User: The target is a DipZ thioredoxin-like C-terminal domain-containing protein from unclassified Nitrososphaerota, possibly just one domain: MKQDHFYLVGQWKNFSDRMQTVSYNGTIILPYYAKDVHIVAAGSYTDIQILLDGKAIAVNDSGLDLKNGTAHISEHRLYNIVSSEQVGSHILTIIAHQGCQIYTFTFG

The starting minibinder is: DIKEKMKRYLAIAKEKGLPNSIILTANGFLTIRDAVENGGENPEIVEKILEEMFKNVKERMKKYIEDLQ

Predicted structure:
């Protein structure tokens, strides 16, 4: 229940294989215990903004696909969002702009 | 009113060109708060994150404003 469950805030449209933000920016709140977090996502030149534990994600925790806490989503692929040096418990906040499609999360 | 304070912080941060980390956190807070008010679920963890976001922005805004004065 607590770790590795996610909470959707805002309007999301559910498909059989993905979730898509609708007319408002959609937010995902994801408590996790891991070192790395990846997402499988797609969109049309859209962005997701990343906060960790209620603040802008630190450079040392930023995944390879983040620049200044932002990942640009277009191609349907795996995006490396969090890449911490040590495994730990955190709460990830993803603010997905309209049209962003989220398929799944993976943890390392 | 925490929401109105955050709106003011966001406006000041944008006007003064403060770091994107402040703007990102403040905008995220308002996005989540608006979504919750529009009939979304409001689990305890969502309120916890909103509290942390406000705390972080408030702390940074006070320091930055004090350093400017």
């Amino acid at each position: 229940m607590k770790q590795d469950h996610f909470y959707l805030v805002g309007q999301w449209k559910n498909f059989s294989d993905r979730m898509q933000t609708v007319s408002y920016n959609g937010t995902i709140i994801l408590p996790y215990y891991a070192k790395d977090v990846h997402i499988v996502a797609a969109g049309s030149y859209t962005d997701i903004q990343i906060l960790l534990d209620g603040k802008a994600i630190a450079v040392n925790d930023s995944g390879l696909d983040l620049k200044n806490g932002t990942a640009h989503i277009s191609e349907h692929r795996l995006y490396n969002i969090v890449s911490s040096e040590q495994v730990g418990s955190h709460i990830l906040t993803i603010i997905a702009h309209q049209g962003c499609q989220i398929y799944t999360f993976t943890f390392g | 009113d925490i929401k109105e304070k955050m709106k003011r912080y966001l406006a000041i941060a944008k006007e003064k060109g403060l770091p994107n980390s402040i703007i990102l956190t403040a905008n995220g807070f308002l996005t989540i708060r608006d979504a919750v008010e529009n009939g979304g679920e409001n689990p305890e963890i969502v309120e916890k994150i909103l509290e942390e976001m406000f705390k972080n922005v408030k702390e940074r805004m006070k320091k930055y404003i004090e350093d400017l004065q």

Where do they meet?

Model: Binder helices 2 and 3 lie across target strands bearing Tyr7, Val9, Ile29, Leu51 and Ile91, and reach the loop around Gly54. All structures and binding outcomes here are predictions, not measurements.

User: How does swapping binder Glu52 to Met affect the bound state?

Model: It is predicted to be destabilised. Glu52, in helix 3, only grazes target Asp53 and Gly54. Met removes a negative charge near that aspartate, yet the mutant cannot be placed reliably. The contacts don't explain why.

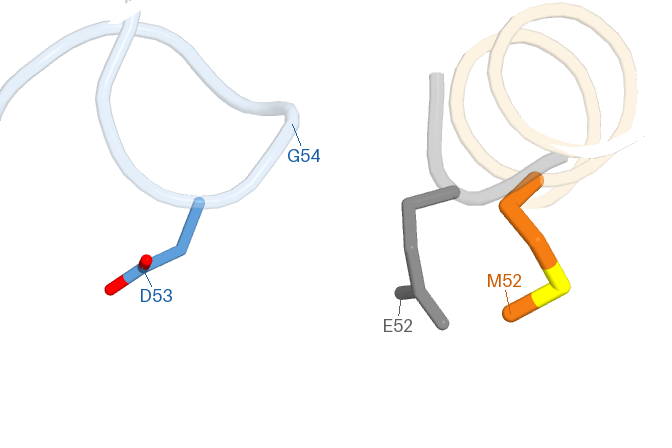
Glu52 to Met, overlaid on the earlier pose near target Asp53 and Gly54, with the old side chain gray, the new orange and target residues blue. Dashes in these pictures mark polar contacts in a single prediction; the description keeps to bonds found in a majority of the models.

User: Do Val36 to Leu and Lys48 to Ile raise, lower or preserve binding?

Model: They lower predicted binding. Val36 in helix 2 brushes target Val9, and Lys48 in helix 3 brushes target Ile91. Despite those greasy neighbours, the more hydrophobic pair yields no dependable pose.

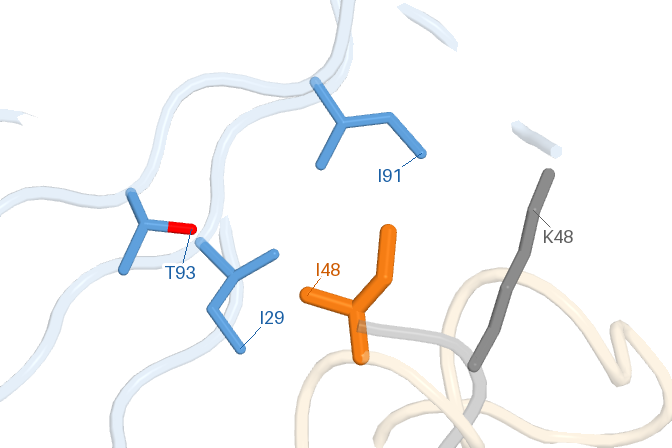
Lys48 to Ile, with target Ile29, Ile91 and Thr93.

User: How does a mutant with Thr25 to Asn, Ile32 to Ala and Glu52 to Lys rank against the running best?

Model: Below it in predicted binding. In helix 2, Thr25 rests on target Leu51 and Ile32 on target Thr27. The docking becomes uncertain, perhaps through lost nonpolar surface, though the charge reversal at 52 could contribute.

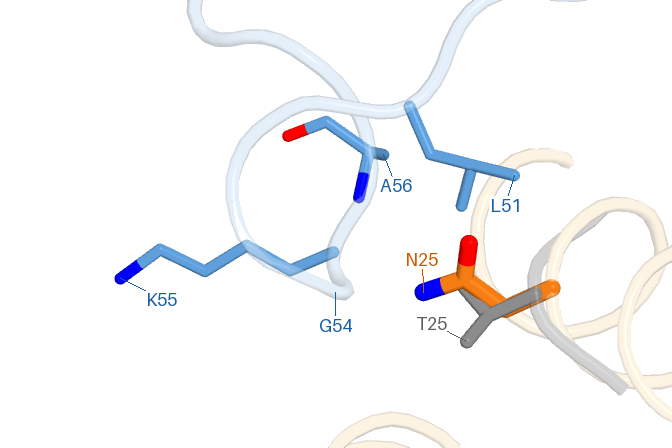
Thr25 to Asn, overlaid on the earlier pose near target Leu51 and Lys55.

User: What do Leu24 to Tyr and Asn56 to Tyr do to the bound state?

Model: They are expected to weaken it. Leu24 in helix 2 lies against target Gln49, while Asn56 in helix 3 hydrogen-bonds to the target's Gly54 backbone. No clear pose emerges, and the rings may be too bulky.

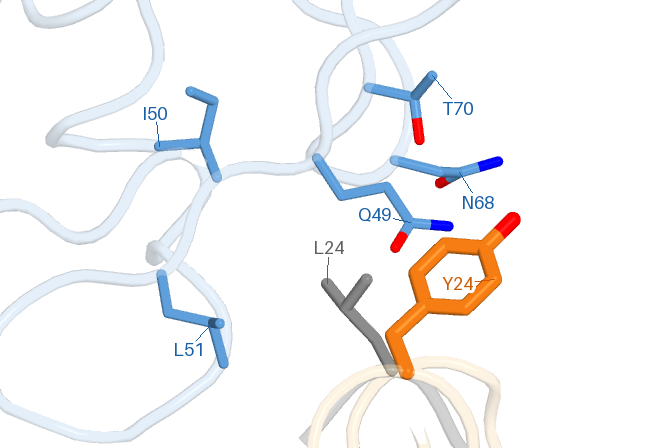
Leu24 to Tyr, overlaid on the earlier pose near target Gln49 and Leu51.

User: Does Gly28 to Ala raise or lower binding?

Model: It lowers it, by prediction. Gly28, in helix 2, just reaches target Ile95. Alanine usually favors a helix, but this mutant's placement is uncertain, with no evident cause.

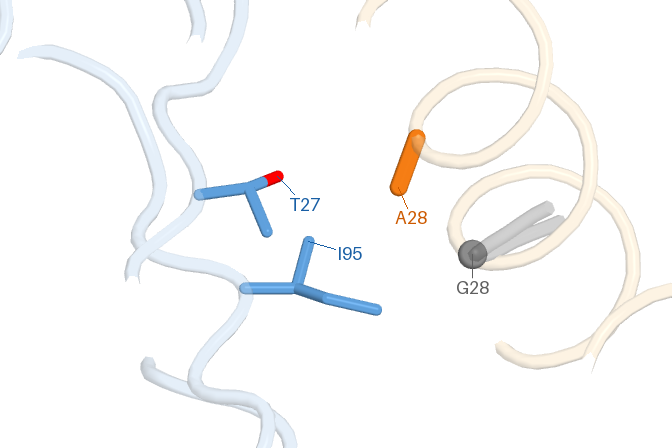
Gly28 to Ala, with target Thr27 and Ile95.

User: Where do Ile45 to Gln, Val46 to Ala and Glu52 to Arg rank together?

Model: Below the running best, as modelled. In helix 3, Ile45 nestles among target Tyr7, Ile29, Pro31 and Ile91, and Val46 also meets Ile29. Stripping hydrophobic cover from that patch may explain the unresolved pose, but Arg52's part is unknown.

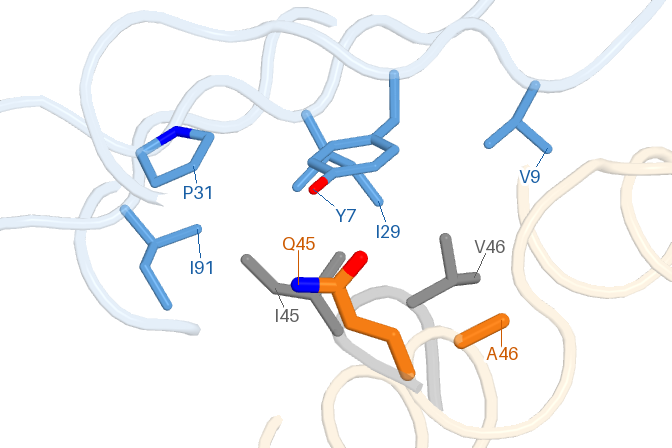
Ile45 to Gln and Val46 to Ala, overlaid on the earlier pose near target Tyr7, Ile29 and Ile91.

User: How does the bound state respond to Thr25 to Val with Glu52 to Met?

Model: It is predicted to be greatly stabilised, and both swaps carry forward. Val25 leans on target Lys55 instead of Leu51, Met52 settles against target Asp53, and binder Lys48 gains packing on target Ile91. Binder Met53 loses target Leu51, and Asn56 loses its hydrogen bond. Since Met52 alone fared worse, replacing threonine's hydroxyl with a methyl seems important, alone or in partnership.

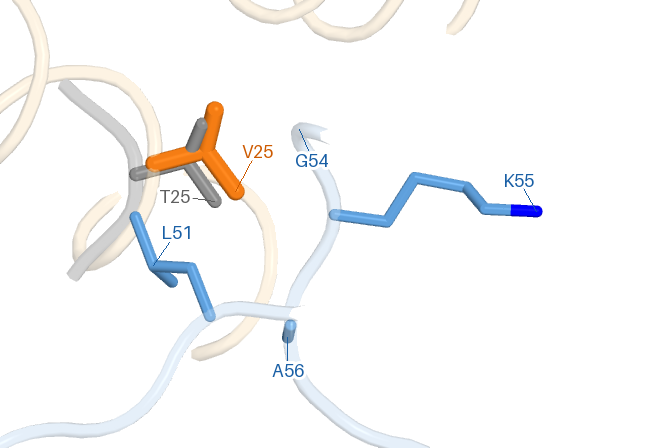
Thr25 to Val, with target Leu51, Lys55 and Ala56.

User: Do Lys48 to Val and Ile49 to Tyr strengthen or weaken binding?

Model: They weaken computed binding. Ile49, in helix 3, touches target Ile29, Asp53 and Ile91. Tyr49 gives up Asp53 but adds hydrogen bonds to the target's Thr93 and Gly54 backbone, while Val48 loses lysine's contact with Ile91. Extra hydrogen bonds don't guarantee a gain.

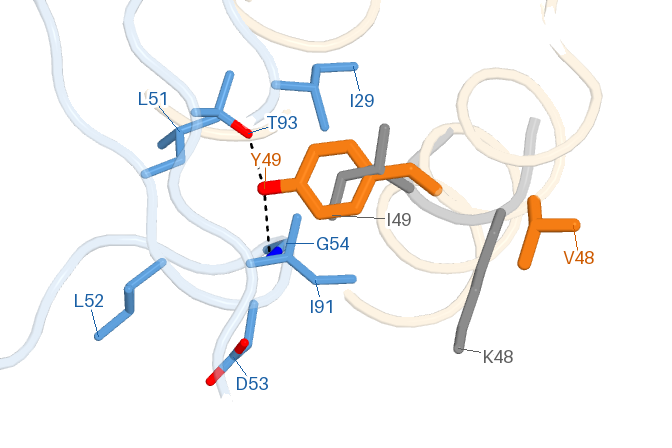
Ile49 to Tyr and Lys48 to Val, with target Gly54, Ile91 and Thr93.

User: How do Gly28 to Ala, Ile45 to Met and Ile49 to Val rank together?

Model: Above the running best in predicted binding, so all three stay. Ala28 meets target Leu51. Met45 keeps target Tyr7 and Pro31 and adds Ile91, while the smaller Val49 retains only target Ile29. Binder Val25 also gains target Leu51, and Met53 gains target Thr93. This suggests cooperative repacking, with no single swap creditable.

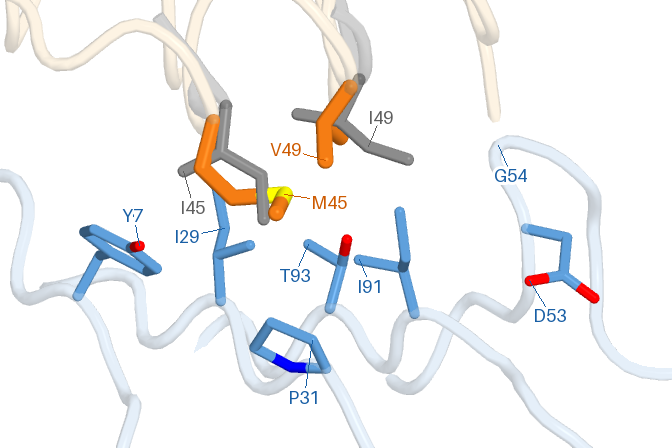
Ile45 to Met and Ile49 to Val, with target Tyr7, Ile29, Pro31 and Ile91.

User: What happens to the bound state with Ala35 to Lys and Lys48 to Glu?

Model: It is sharply destabilised in the prediction, with no trustworthy pose. Ala35, in helix 2, skims target Val9 and Gly10, where lysine may not fit. Glu48 could also suit target Ile91 less well than lysine's long hydrocarbon stem.

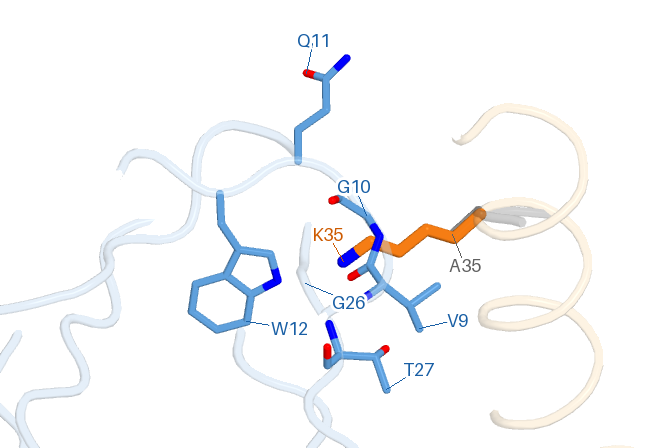
Ala35 to Lys, overlaid on the earlier pose near target Val9 and Gly10.

User: Does Met45 to Gln raise, lower or preserve binding?

Model: It greatly lowers predicted binding. Gln45 keeps target Tyr7 and Pro31 but trades Ile91 for Lys2, and binder Asn56 no longer rests on target Lys55. With similar length but a polar tip, glutamine suggests this position needs hydrophobicity.

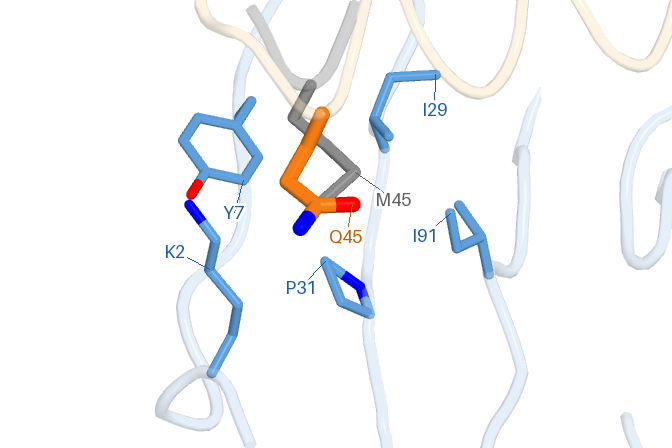
Met45 to Gln, with target Lys2, Tyr7, Pro31 and Ile91.

User: Where does Met53 to Ala rank?

Model: Far below the running best, computationally. Met53, in helix 3, spans target Gly54 and Thr93. Alanine probably cannot fill that space, and no convincing arrangement is found.

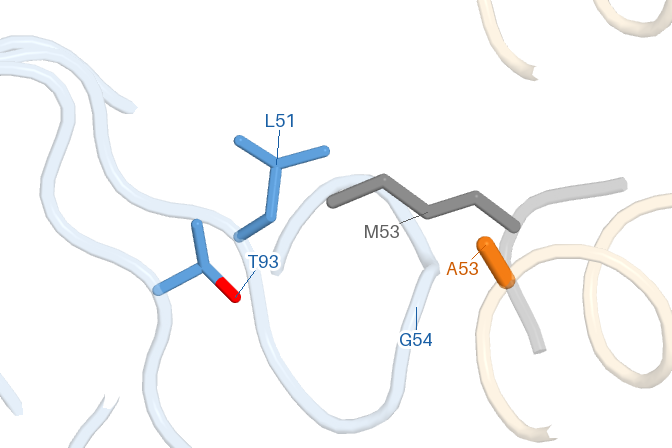
Met53 to Ala, overlaid on the earlier pose near target Gly54 and Thr93.

User: How does Glu66 to Pro affect the bound state?

Model: It is predicted to be stabilised, and Pro66 is kept. Neither residue, in the binder's terminal loop, steadily touches the target. Binder Val25 gains target Ala56, but the contacts don't explain this distant effect.

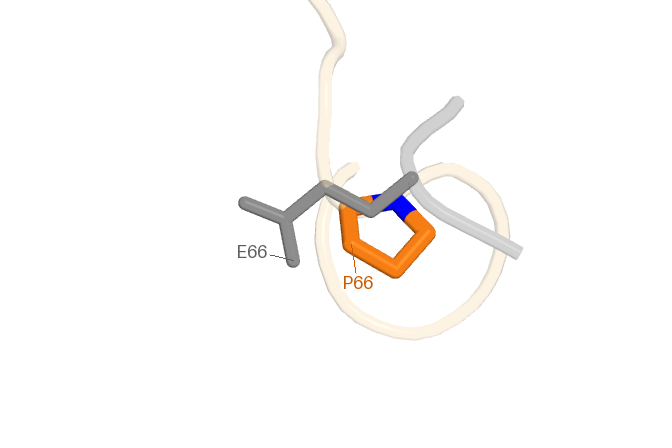
Glu66 to Pro, with no target residue close enough to draw.

User: Do Leu24 to Ile, Met45 to Gly and Met52 to Phe raise or lower binding?

Model: They lower expected binding substantially, leaving the pose undetermined. Leu24 now covers target Leu51 and Ala56, and Met52 meets target Asp53. Both change shape, while Gly45 removes the side chain serving target Tyr7, Pro31 and Ile91. Any could contribute.

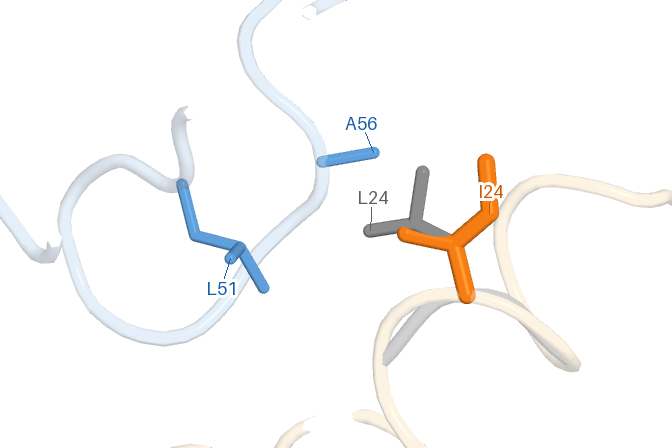
Leu24 to Ile, overlaid on the earlier pose near target Leu51 and Ala56.

User: How does Val25 to Trp rank?

Model: Far below the running best in predicted binding. Valine fits against target Leu51, Lys55 and Ala56. Tryptophan gives no reliable docking, presumably because its double ring is too large.

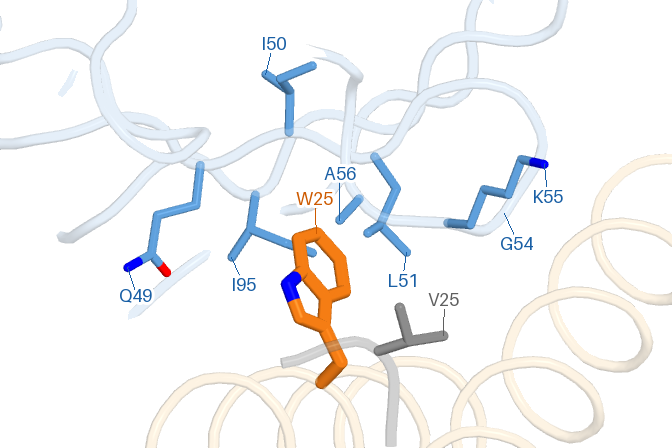
Val25 to Trp, with target Leu51, Lys55 and Ala56.

User: What do Ala35 to Arg and Asn56 to Arg do to the bound state?

Model: They strongly destabilise it, as modelled, and its geometry becomes unclear. Asn56 by now has its hydrogen bond to target Gly54 again and rests on Lys55. Arg56 might repel that lysine, while Arg35 might crowd target Val9 and Gly10.

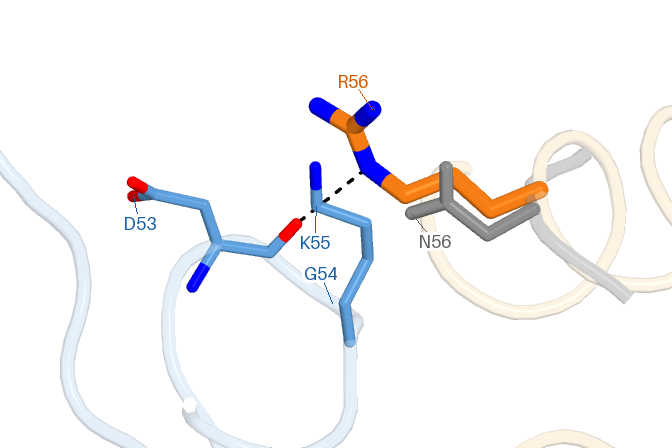
Asn56 to Arg, with target Asp53, Gly54 and Lys55.

User: Do Val25 to Thr, Ala35 to Leu and Met53 to Ala preserve, raise or lower binding?

Model: They lower predicted binding markedly, with no credible pose. Thr25 returns a hydroxyl beside target Leu51, Leu35 adds bulk near target Val9, and Ala53 shortens the reach toward target Thr93. Ala53 alone already costs heavily, so the others cannot be judged.

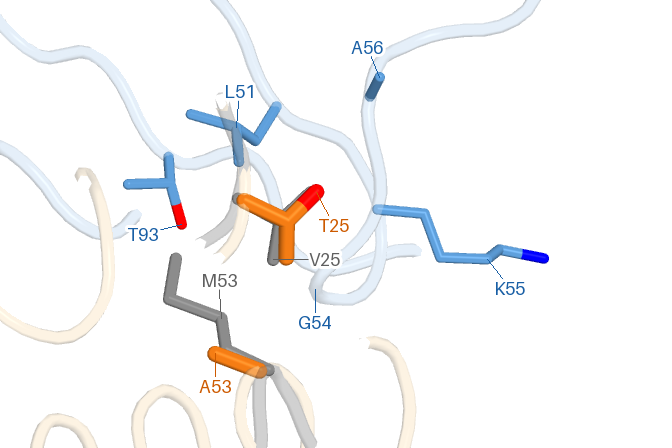
Val25 to Thr and Met53 to Ala, overlaid on the earlier pose near target Leu51, Gly54 and Thr93.

User: Where does Met52 to Phe rank by itself?

Model: Far below the running best, by prediction. Phe52 abandons methionine's packing on target Asp53 and merely grazes target Ile91. A rigid ring may follow this loop less well than a flexible chain.

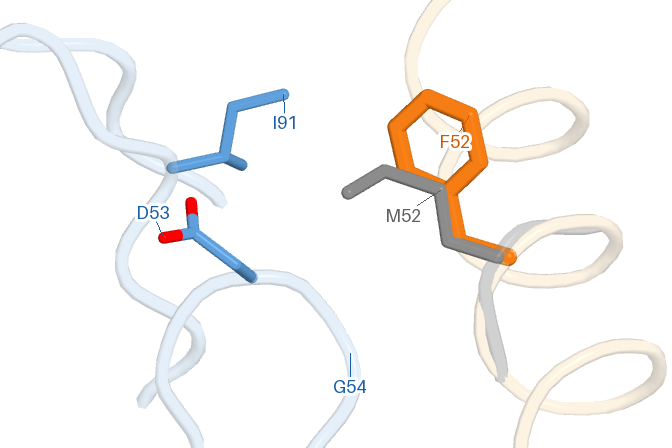
Met52 to Phe, with target Asp53, Gly54 and Ile91.

User: Which design is best overall?

Model: The one with Val25, Ala28, Met45, Val49, Met52 and Pro66. It has a confidently modelled interface and far better predicted binding than the start. Its sequence is: DIKEKMKRYLAIAKEKGLPNSIILVANAFLTIRDAVENGGENPEMVEKVLEMMFKNVKERMKKYIPDLQ

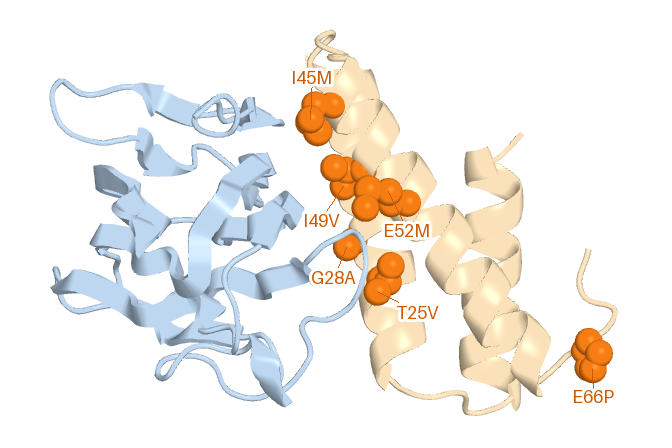
The final complex, with the target pale blue, the binder pale orange and side chains that differ from the start as orange spheres.

User: What does this target want from a binder?

Model: The predictions favor closely fitted, nonaromatic hydrophobic side chains. In helix 2, binder Leu24, compact Val25 and small Ala28 surround target Leu51, while Ile32 covers target Thr27. In helix 3, Met45 lies on target Tyr7, Pro31 and Ile91, supported by Pro43 on Tyr7, Lys48's stem on Ile91, and Val46 and Val49 on Ile29. Along the target's Asp53 to Lys55 loop, the predictions favor long, flexible Met52 and Met53, with polar Asn56 bonding to the backbone. Pro66 helps for unclear reasons.

They disfavor Trp25, polar Gln45, short Ala53 and aromatic Phe52. Larger residues at 35 or 56 and replacements for Lys48 also look unfavorable, though only seen alongside other swaps. Context matters too: Met52 and Ala28 each lower predicted binding alone in the starting design, yet both belong to the best one.